Client: The target is an HNH nuclease domain-containing protein: MKYAKPKRINQVSKKRQEDNEIYKVIRQEFLSKEYNQKCFIEQCNKQATTIEHTRGRVGYADDWARENGITLFLDVRFWKPCCLEHNLELERNPELSKQYQLSRIHGGKKE

The starting nanobody, numbered sequentially rather than by an antibody scheme, is: QVQLVESGGGLVQAGGSLRLSCAASGFTISHDPAHWYRQAPGKEREWVAAIGSGGSDIHYADSVKGRFTISRDNAKNTVYLQMNSLKPEDTAVYYCNVQELTPDNWVYSYWGQGTQVTVSA

A model of the two together, with the target as the first chain:
Amino acid sequence: MKYAKPKRINQVSKKRQEDNEIYKVIRQEFLSKEYNQKCFIEQCNKQATTIEHTRGRVGYADDWARENGITLFLDVRFWKPCCLEHNLELERNPELSKQYQLSRIHGGKKE
Amino acid sequence: QVQLVESGGGLVQAGGSLRLSCAASGFTISHDPAHWYRQAPGKEREWVAAIGSGGSDIHYADSVKGRFTISRDNAKNTVYLQMNSLKPEDTAVYYCNVQELTPDNWVYSYWGQGTQVTVSA
């Protein structure tokens, strides 16, 4: 054995596996809604094909979410419809992320 | 005004079957995904199954895959969970959950009061 890989590629927990299955269903429903067909970025005319997680994916938004086991990953209150191009750009562009008050680059901590 | 009511729970021998129903009133669930969760005494609530609004896009927890079948009848505003080959470990209160997604990015999460399922050895 030459080295141990980080846990990121190993077996996911039972809870995370369940959250991934829930995500697949809710993502499809979210992107199917008439009002979620366009990328949320101002003046973008592209079809939304993915989710921008505006508060990130880890932790909980509030006590209600924590008590109900709704991590930020599954907390639809903080989803926005997004095209692939802008979804990738928001990870690399802190000024664009700040403009939309996204926590990804500003390190929004969750309780 | 808005209500989800689970029914169909009870006491059953291991290997038996039960069919749970979740009837919605005060809103129409045909546009929303639905889920079943369960909670055994002293344990955290656990996801069991999910179904998309159209009756397809179905997913199960590994612990119930092949034994449980989620379905829905949008004309009856109802979600079902067919539970076969029941085991004592399936003993729990079963909850129906529906998440209504709104245009202003608000989510109304509806839960029933639950129905008890008890599987004896």
């Amino acid at each position: 054995m030459k080295y141990a890989k980080p846990k990121r590629i190993n077996q996911v927990s039972k809870k995370r596996q369940e959250d991934n299955e829930i995500y697949k269903v809710i993502r499809q429903e979210f992107l199917s809604k008439e009002y979620n067909q366009k990328c949320f970025i101002e003046q973008c005319n592209k079809q939304a094909t993915t989710i921008e997680h505006t508060r990130g994916r880890v932790g909980y938004a509030d006590d209600w979410a924590r008590e109900n086991g709704i991590t930020l990953f599954l907390d639809v209150r903080f989803w926005k419809p997004c095209c692939l191009e802008h979804n990738l750009e928001l990870e690399r562009n802190p000024e664009l992320s700040k403009q939309y008050q996204l926590s990804r680059i500003h390190g929004g901590k969750k309780e | 005004q808005v209500q989800l009511v689970e029914s169909g729970g009870g006491l059953v021998q291991a290997g038996g079957s039960l069919r749970l129903s979740c009837a919605a009133s005060g809103f129409t669930i045909s546009h929303d995904p639905a889920h079943w969760y369960r909670q055994a005494p002293g344990k955290e609530r656990e996801w069991v199954a999910a179904i998309g609004s159209g009756g397809s896009d179905i997913h199960y927890a590994d612990s119930v895959k092949g034994r449980f079948t989620i379905s829905r009848d949008n004309a009856k505003n109802t979600v079902y969970l067919q539970m076969n080959s029941l085991k004592p470990e399936d003993t729990a209160v079963y909850y129906c959950n529906v998440q209504e997604l709104t245009p202003d990015n608000w989510v109304y999460s509806y839960w029933g009061q639950g129905t008890q399922v008890t599987v004896s050895a």

Consultant: All structures and binding outcomes here are computed predictions, not experimental measurements.

Client: The first step is H31N/T102I. In CDR1, H31 makes a backbone hydrogen bond to target K33, while T102 in CDR3 grazes target Y35. Does the modelled complex tighten or loosen?

Consultant: It loosens greatly, so the starting design remains the reference. No reliable pose emerges to show which replacement is responsible.

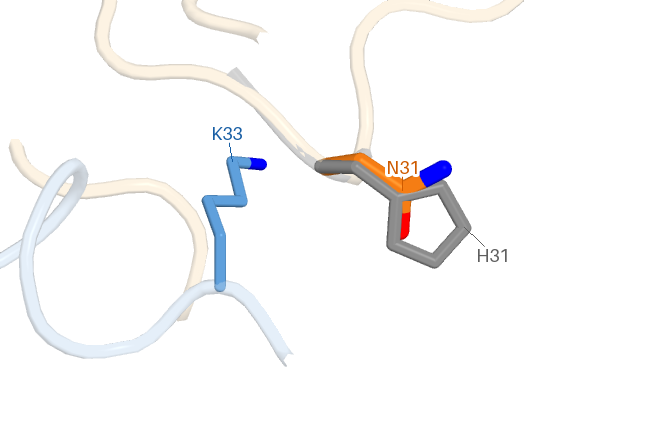
H31N overlaid on the earlier pose near target K33, with the old side chain gray, the new one orange and target residues blue. Only one of the repeated predictions is pictured each time, with dashes for its possible hydrogen bonds; the discussion ignores those that don't recur across predictions.

Client: Is P33I/D104E neutral for binding? P33 in CDR1 rests on target E29; D104 in CDR3 has no lasting contact.

Consultant: No, it is predicted to be beneficial and becomes the reference. I33 reaches target V25 and I26 as well as E29. Covering that hydrophobic patch of helix probably helps, though E104, still without a partner, may contribute.

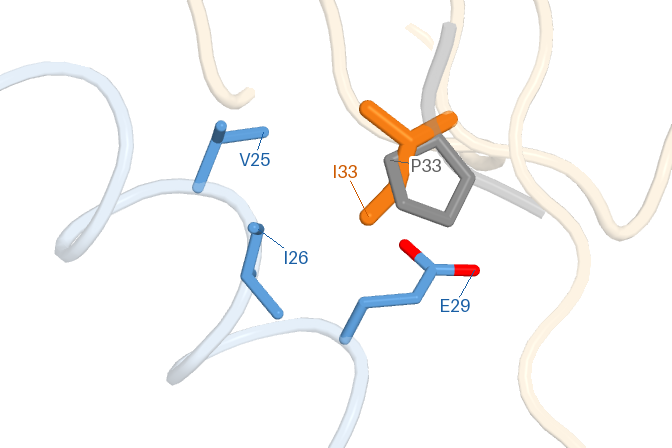
P33I beside target V25, I26 and E29.

Client: Is I33V/H59D deleterious? I33 covers that patch, and H59 in CDR2 hydrogen-bonds to target E21 and lies against K24 and V25.

Consultant: Yes, severely so in the prediction, which finds no dependable pose. Aspartate may repel target E21, and the shorter valine may cover less of the helix.

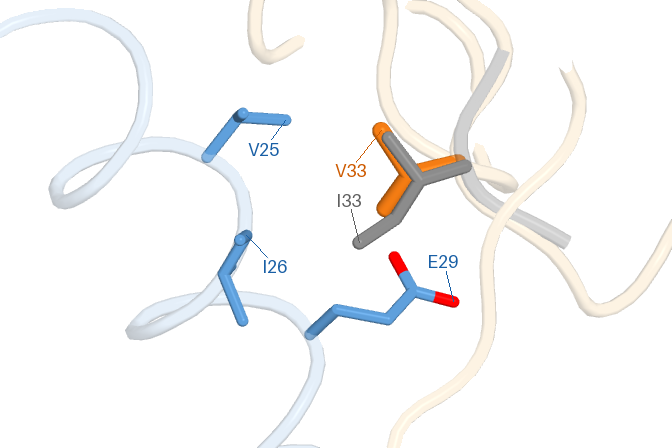
I33V overlaid on the earlier pose, with target V25, I26 and E29.

Client: In CDR2, G54 has no stable contact, and D57 touches target V25 and Q28. Does G54S/D57N tighten or loosen the complex?

Consultant: It tightens the modelled complex and is carried forward. N57 keeps those contacts and hydrogen-bonds to the backbone of target V25, although binder I33 slips off that residue. S54 finds no partner. Removing a negative charge near target E29 plausibly helps.

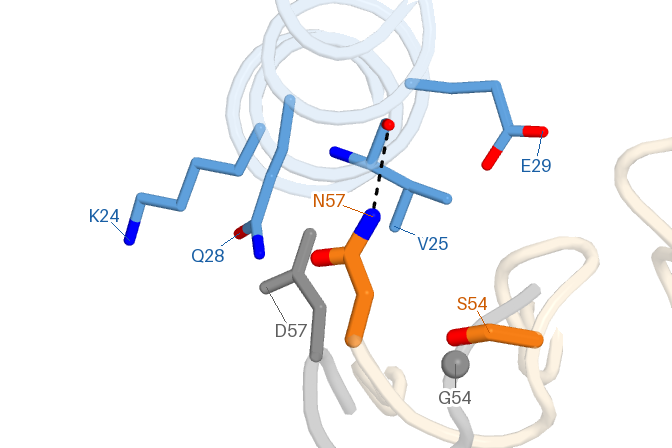
G54S/D57N with target K24, V25, Q28 and E29.

Client: Is N57E/P103F neutral? It replaces that hydrogen-bonding asparagine and a CDR3 proline resting on target Y35.

Consultant: No, it is computed to be detrimental. E57 still packs but loses the bond to target V25. F103 adds a backbone bond to target Y35, while binder N105 loses one to target V76. The lost bonds or the restored negative charge could be responsible.

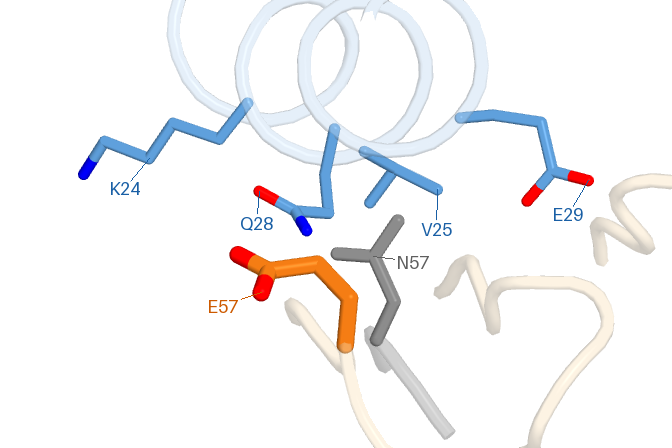
N57E with target K24, V25, Q28 and E29.

Client: Is I33R/L101F deleterious? I33 touches target I26 and E29. L101 in CDR3 nestles among target E29, F30 and V76, with a backbone bond to Y35.

Consultant: Yes, predicted binding falls sharply, with no trustworthy pose. A charged arginine may suit the hydrophobic patch poorly, and phenylalanine may crowd the leucine's site.

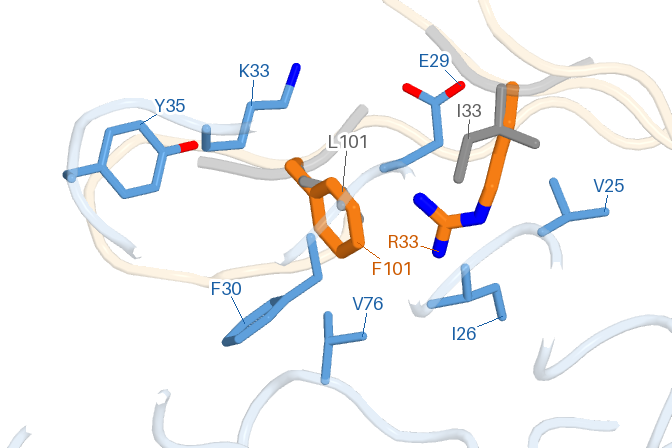
I33R/L101F with target I26, E29, F30 and V76.

Client: I33P/E104D restores two starting residues, replacing the isoleucine on target I26 and E29 and a glutamate without steady contacts. Tighter or looser?

Consultant: Looser, in the model. P33 touches the same residues, while binder N57 switches its hydrogen bond from target V25 to Q28. Isoleucine may simply fit better, but the contacts do not settle it.

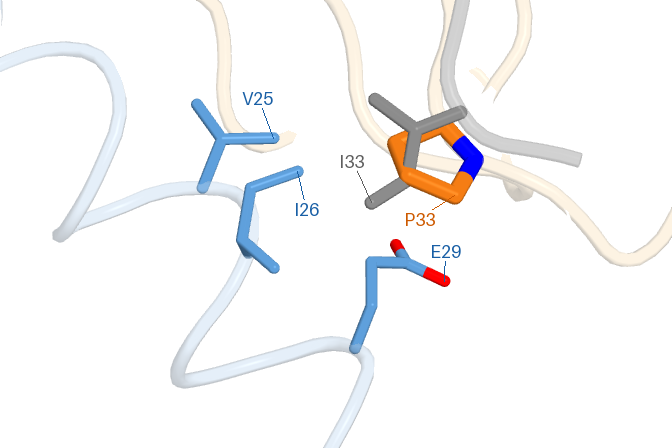
I33P beside target V25, I26 and E29.

Client: Is I33T/P103I neutral? The old residues meet target I26 and E29, and target Y35, respectively.

Consultant: No, it is predicted to be detrimental. T33 trades target I26 for V25. I103 stays on target Y35, but binder N105 loses its bonds to the backbones of target V76 and W79. New hydrogen bonds elsewhere apparently fail to compensate.

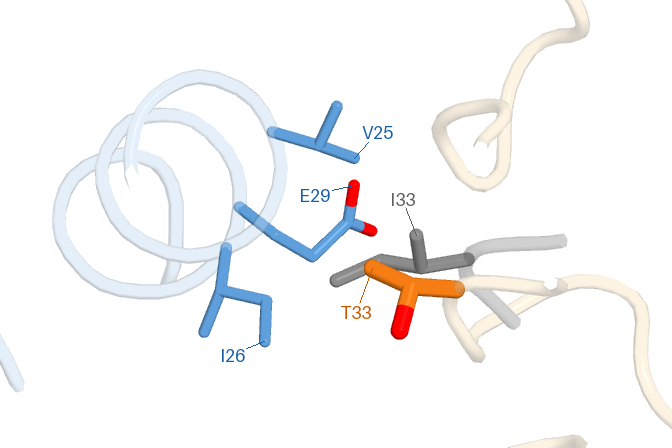
I33T beside target V25, I26 and E29.

Client: Is P103I/N105W deleterious? In CDR3, P103 leans on target Y35, while N105 makes those two bonds and touches target R77.

Consultant: Yes, the model finds it deleterious. I103 keeps the contact with target Y35, but W105 has no steady partner. Tryptophan probably cannot reproduce the small amide's bonds to the target loop.

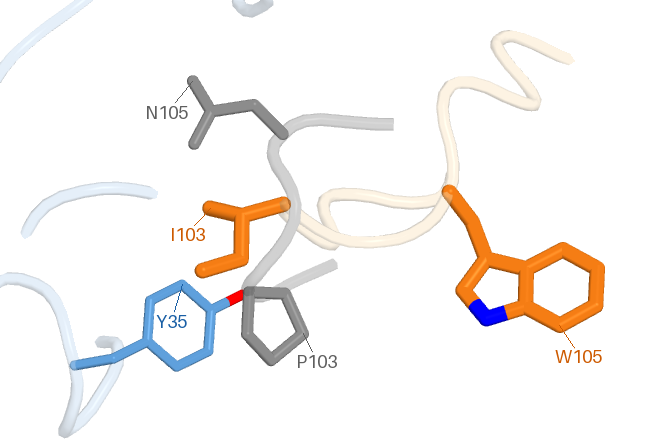
P103I/N105W near target Y35, with the old binder overlaid on the new pose.

Client: S53 in CDR2 bonds to target E29 through both backbone and side chain, and N57 engages target V25 and Q28. Does S53D/N57K tighten or loosen the complex?

Consultant: It loosens the modelled complex drastically, leaving no credible pose. Aspartate would face target E29 with a like charge, a likely cost, though the lysine may share the blame.

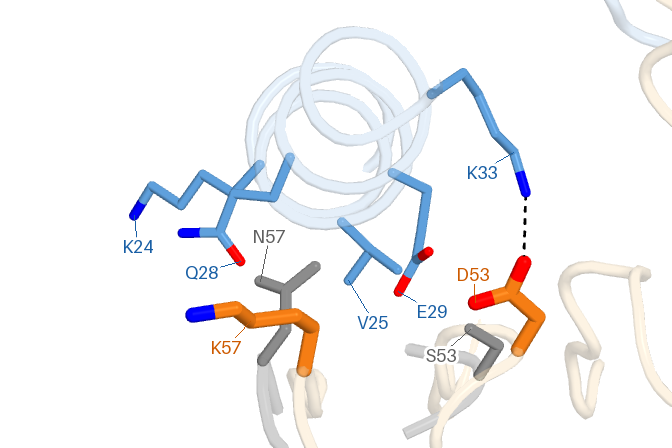
S53D/N57K with target V25, Q28, E29 and K33.

Client: Is S53Y/N105F neutral? It replaces the hydrogen-bond partners of target E29 and of target V76 and W79.

Consultant: No, it is expected to be detrimental. Y53 retains only the backbone bond to target E29, and F105 lies against target K110 instead. The lost side-chain bonds seem to outweigh contacts gained elsewhere.

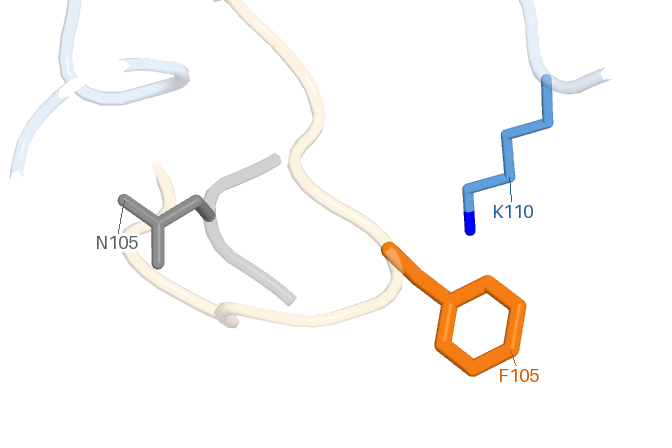
N105F near target K110, with the old binder overlaid on the new pose.

Client: Is I51V/N57S deleterious? I51 in CDR2 skims target V25, while N57 bonds to that residue's backbone and touches target Q28.

Consultant: No, it is predicted to be about neutral, and the reference stays. V51 remains peripheral, and S57 hydrogen-bonds to target Q28. Another small, uncharged polar residue can apparently serve at 57.

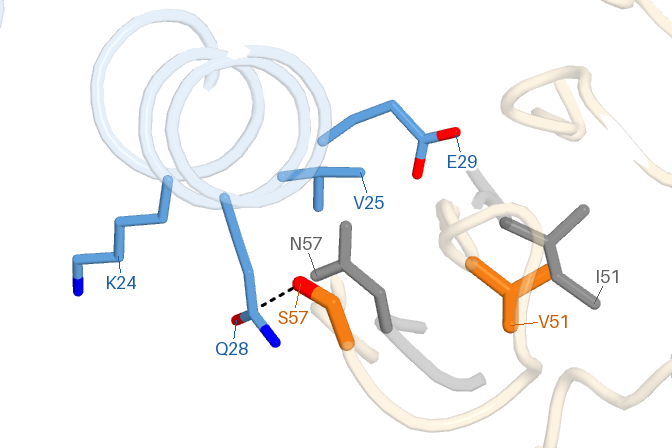
I51V/N57S with target K24, V25, Q28 and E29.

Client: Does H31Y/G52S tighten or loosen things? H31 now only brushes target E29 and K33, as G52 in CDR2 does target V25 and E29.

Consultant: Neither; modelled binding is essentially unchanged, probably because both new residues stay marginal. Binder N57 exchanges its bond to target V25 for bonds to K24 and Q28.

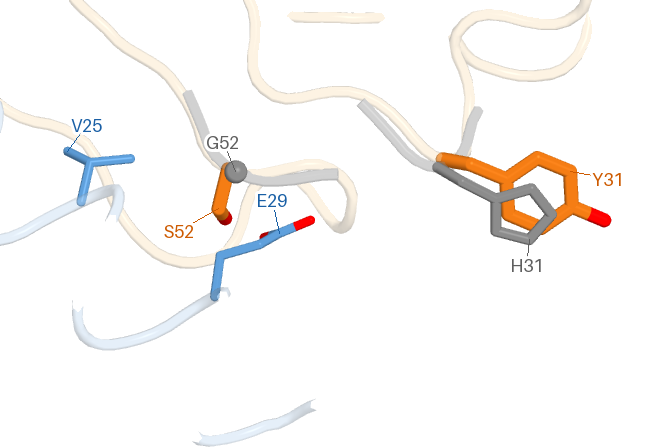
H31Y/G52S near target V25 and E29.

Client: Is T102L/Y108R, in CDR3, neutral? T102 hardly reaches target Y35, and Y108 has no persistent contact.

Consultant: No, it is predicted to be beneficial and becomes the reference. L102 makes a backbone bond to target Y35, and binder I33 regains target V25. R108 has no steady partner. The loop may sit better, or the added positive charge may suit the acidic helix from a distance.

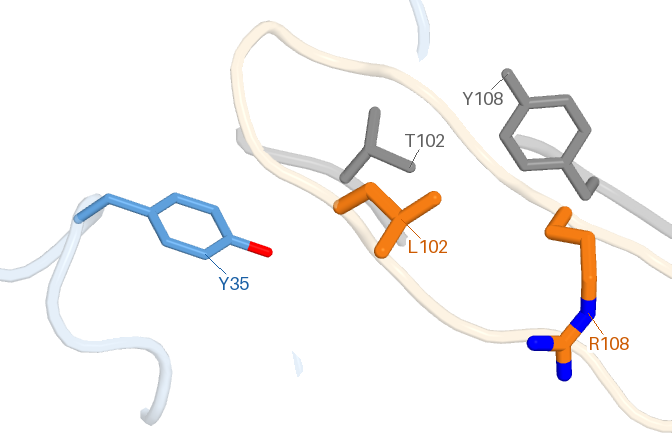
T102L/Y108R with target Y35.

Client: Is S53F/N57Y deleterious? The serine bonds to target E29 and the asparagine to target V25.

Consultant: Yes, strongly, by prediction. F53 keeps just the backbone bond, Y57 touches only target Q28, and binder L101 loses a contact with target I26. Large rings seem poor substitutes for these small polar groups.

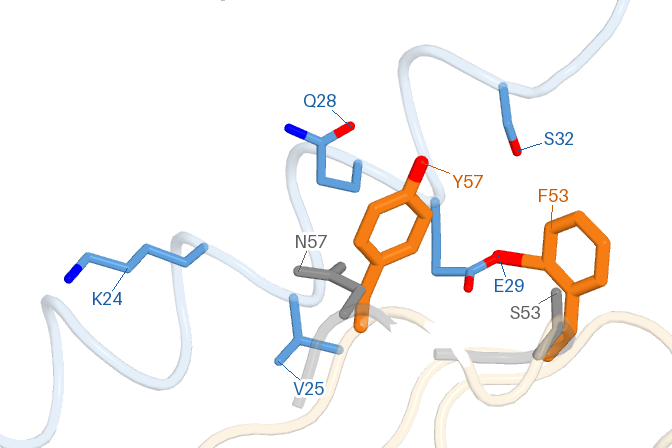
S53F/N57Y with target V25, Q28, E29 and S32.

Client: L101 sits among target I26, E29, F30 and V76, and both it and L102 make backbone bonds to target Y35. Does L101D/L102T tighten or loosen the complex?

Consultant: The computed complex is far looser, with no convincing pose. Earlier references tolerate T102, so the likelier cause is aspartate's charge in a largely hydrophobic site beside target E29.

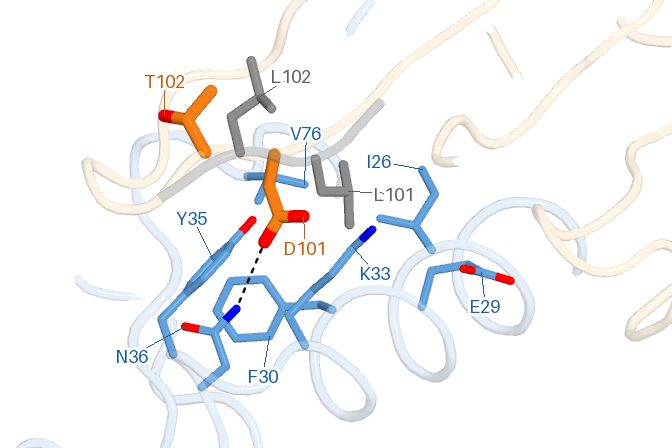
L101D/L102T with target I26, E29, F30, Y35 and V76.

Client: Is N57K/L101M neutral? N57 bonds to target V25, and L101 fills that same site.

Consultant: No, it is detrimental in the model. M101 preserves the leucine's contacts, while K57 lies along target K24, V25 and Q28 without a hydrogen bond. That loss may matter, as may methionine's greater flexibility.

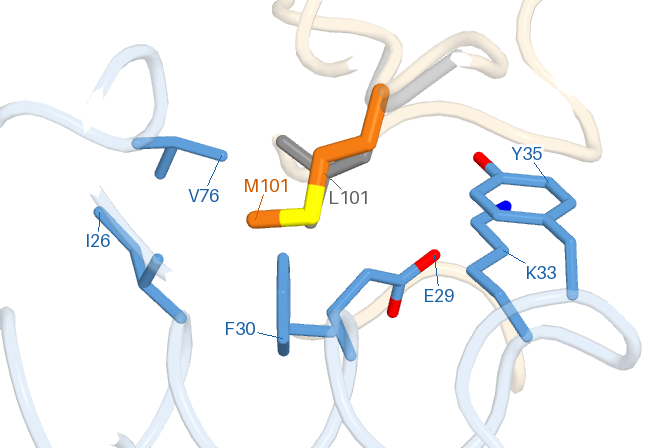
L101M with target I26, E29, F30 and V76.

Client: Is I51Q/Q99M deleterious? I51 grazes target V25, and Q99 in CDR3 grazes target I26.

Consultant: No, it is computed to be roughly neutral and is not kept. Q51 stays marginal, and M99 settles against target I26. Extra contact here apparently brings little.

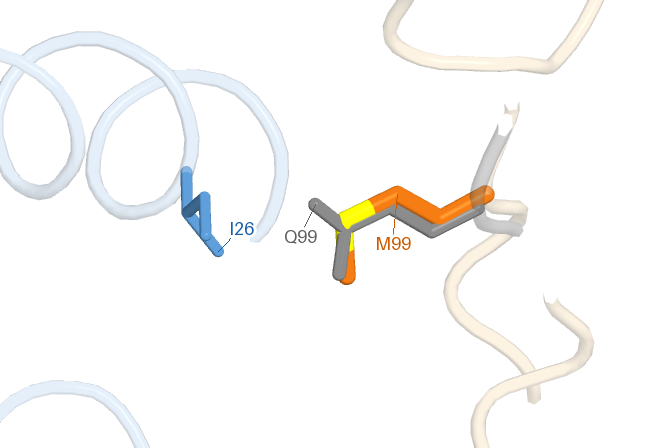
Q99M beside target I26.

Client: Does S53Y/N57Y tighten or loosen the complex? Again, the old side chains bond to target E29 and V25.

Consultant: It loosens the modelled complex greatly. Y57 spreads over target V25, Q28 and E29, but both side-chain bonds vanish, as does the bond from binder L102 to target Y35. Bulk in CDR2 may also unsettle CDR3.

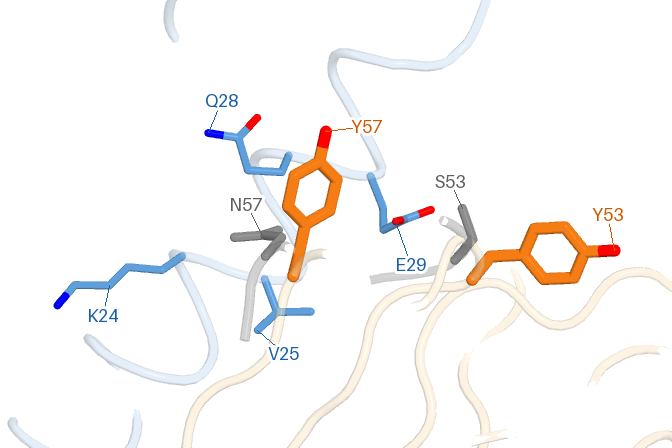
S53Y/N57Y with target K24, V25, Q28 and E29.

Client: Which design comes out best overall?

Consultant: The one carrying P33I/G54S/D57N/T102L/D104E/Y108R. Its interface is confidently modelled, and its predicted binding is far better than the starting design's. Its sequence is: QVQLVESGGGLVQAGGSLRLSCAASGFTISHDIAHWYRQAPGKEREWVAAIGSSGSNIHYADSVKGRFTISRDNAKNTVYLQMNSLKPEDTAVYYCNVQELLPENWVRSYWGQGTQVTVSA

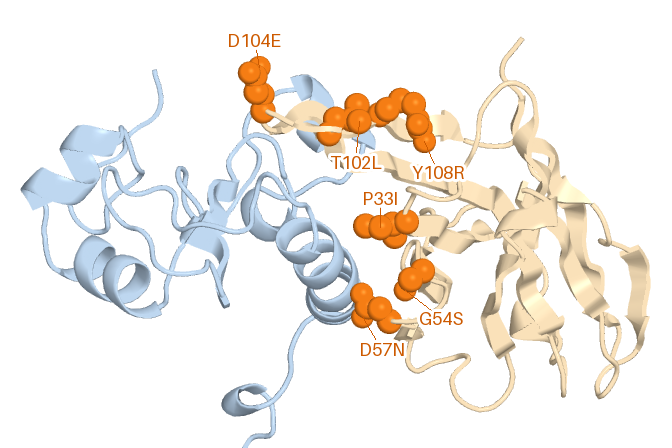
The whole final complex, with the target pale blue, the binder pale orange and side chains differing from the start as orange spheres.

Client: What does this target want from a binder?

Consultant: The replacements come in pairs, so individual preferences are inferences. The predictions favor medium-sized aliphatic side chains on the hydrophobic surface: isoleucine at 33 over target V25 and I26, and leucine at 101 against target I26, F30 and V76.

Around these, they favor compact hydrogen-bonding residues: serine at 53 for target E29, asparagine or serine at 57 for target V25 or Q28, histidine at 59 for target E21, and asparagine at 105 for the backbone of target V76 and W79. Binder L102 and P103 hold target Y35. In the unaltered framework, W47 covers target E18, E21 and I22, and E46 forms a salt bridge with target K14.

The predictions argue against acidic residues facing the helix's glutamates, charge at 33, 57 or 101, and aromatic rings at 53, 57 or 105.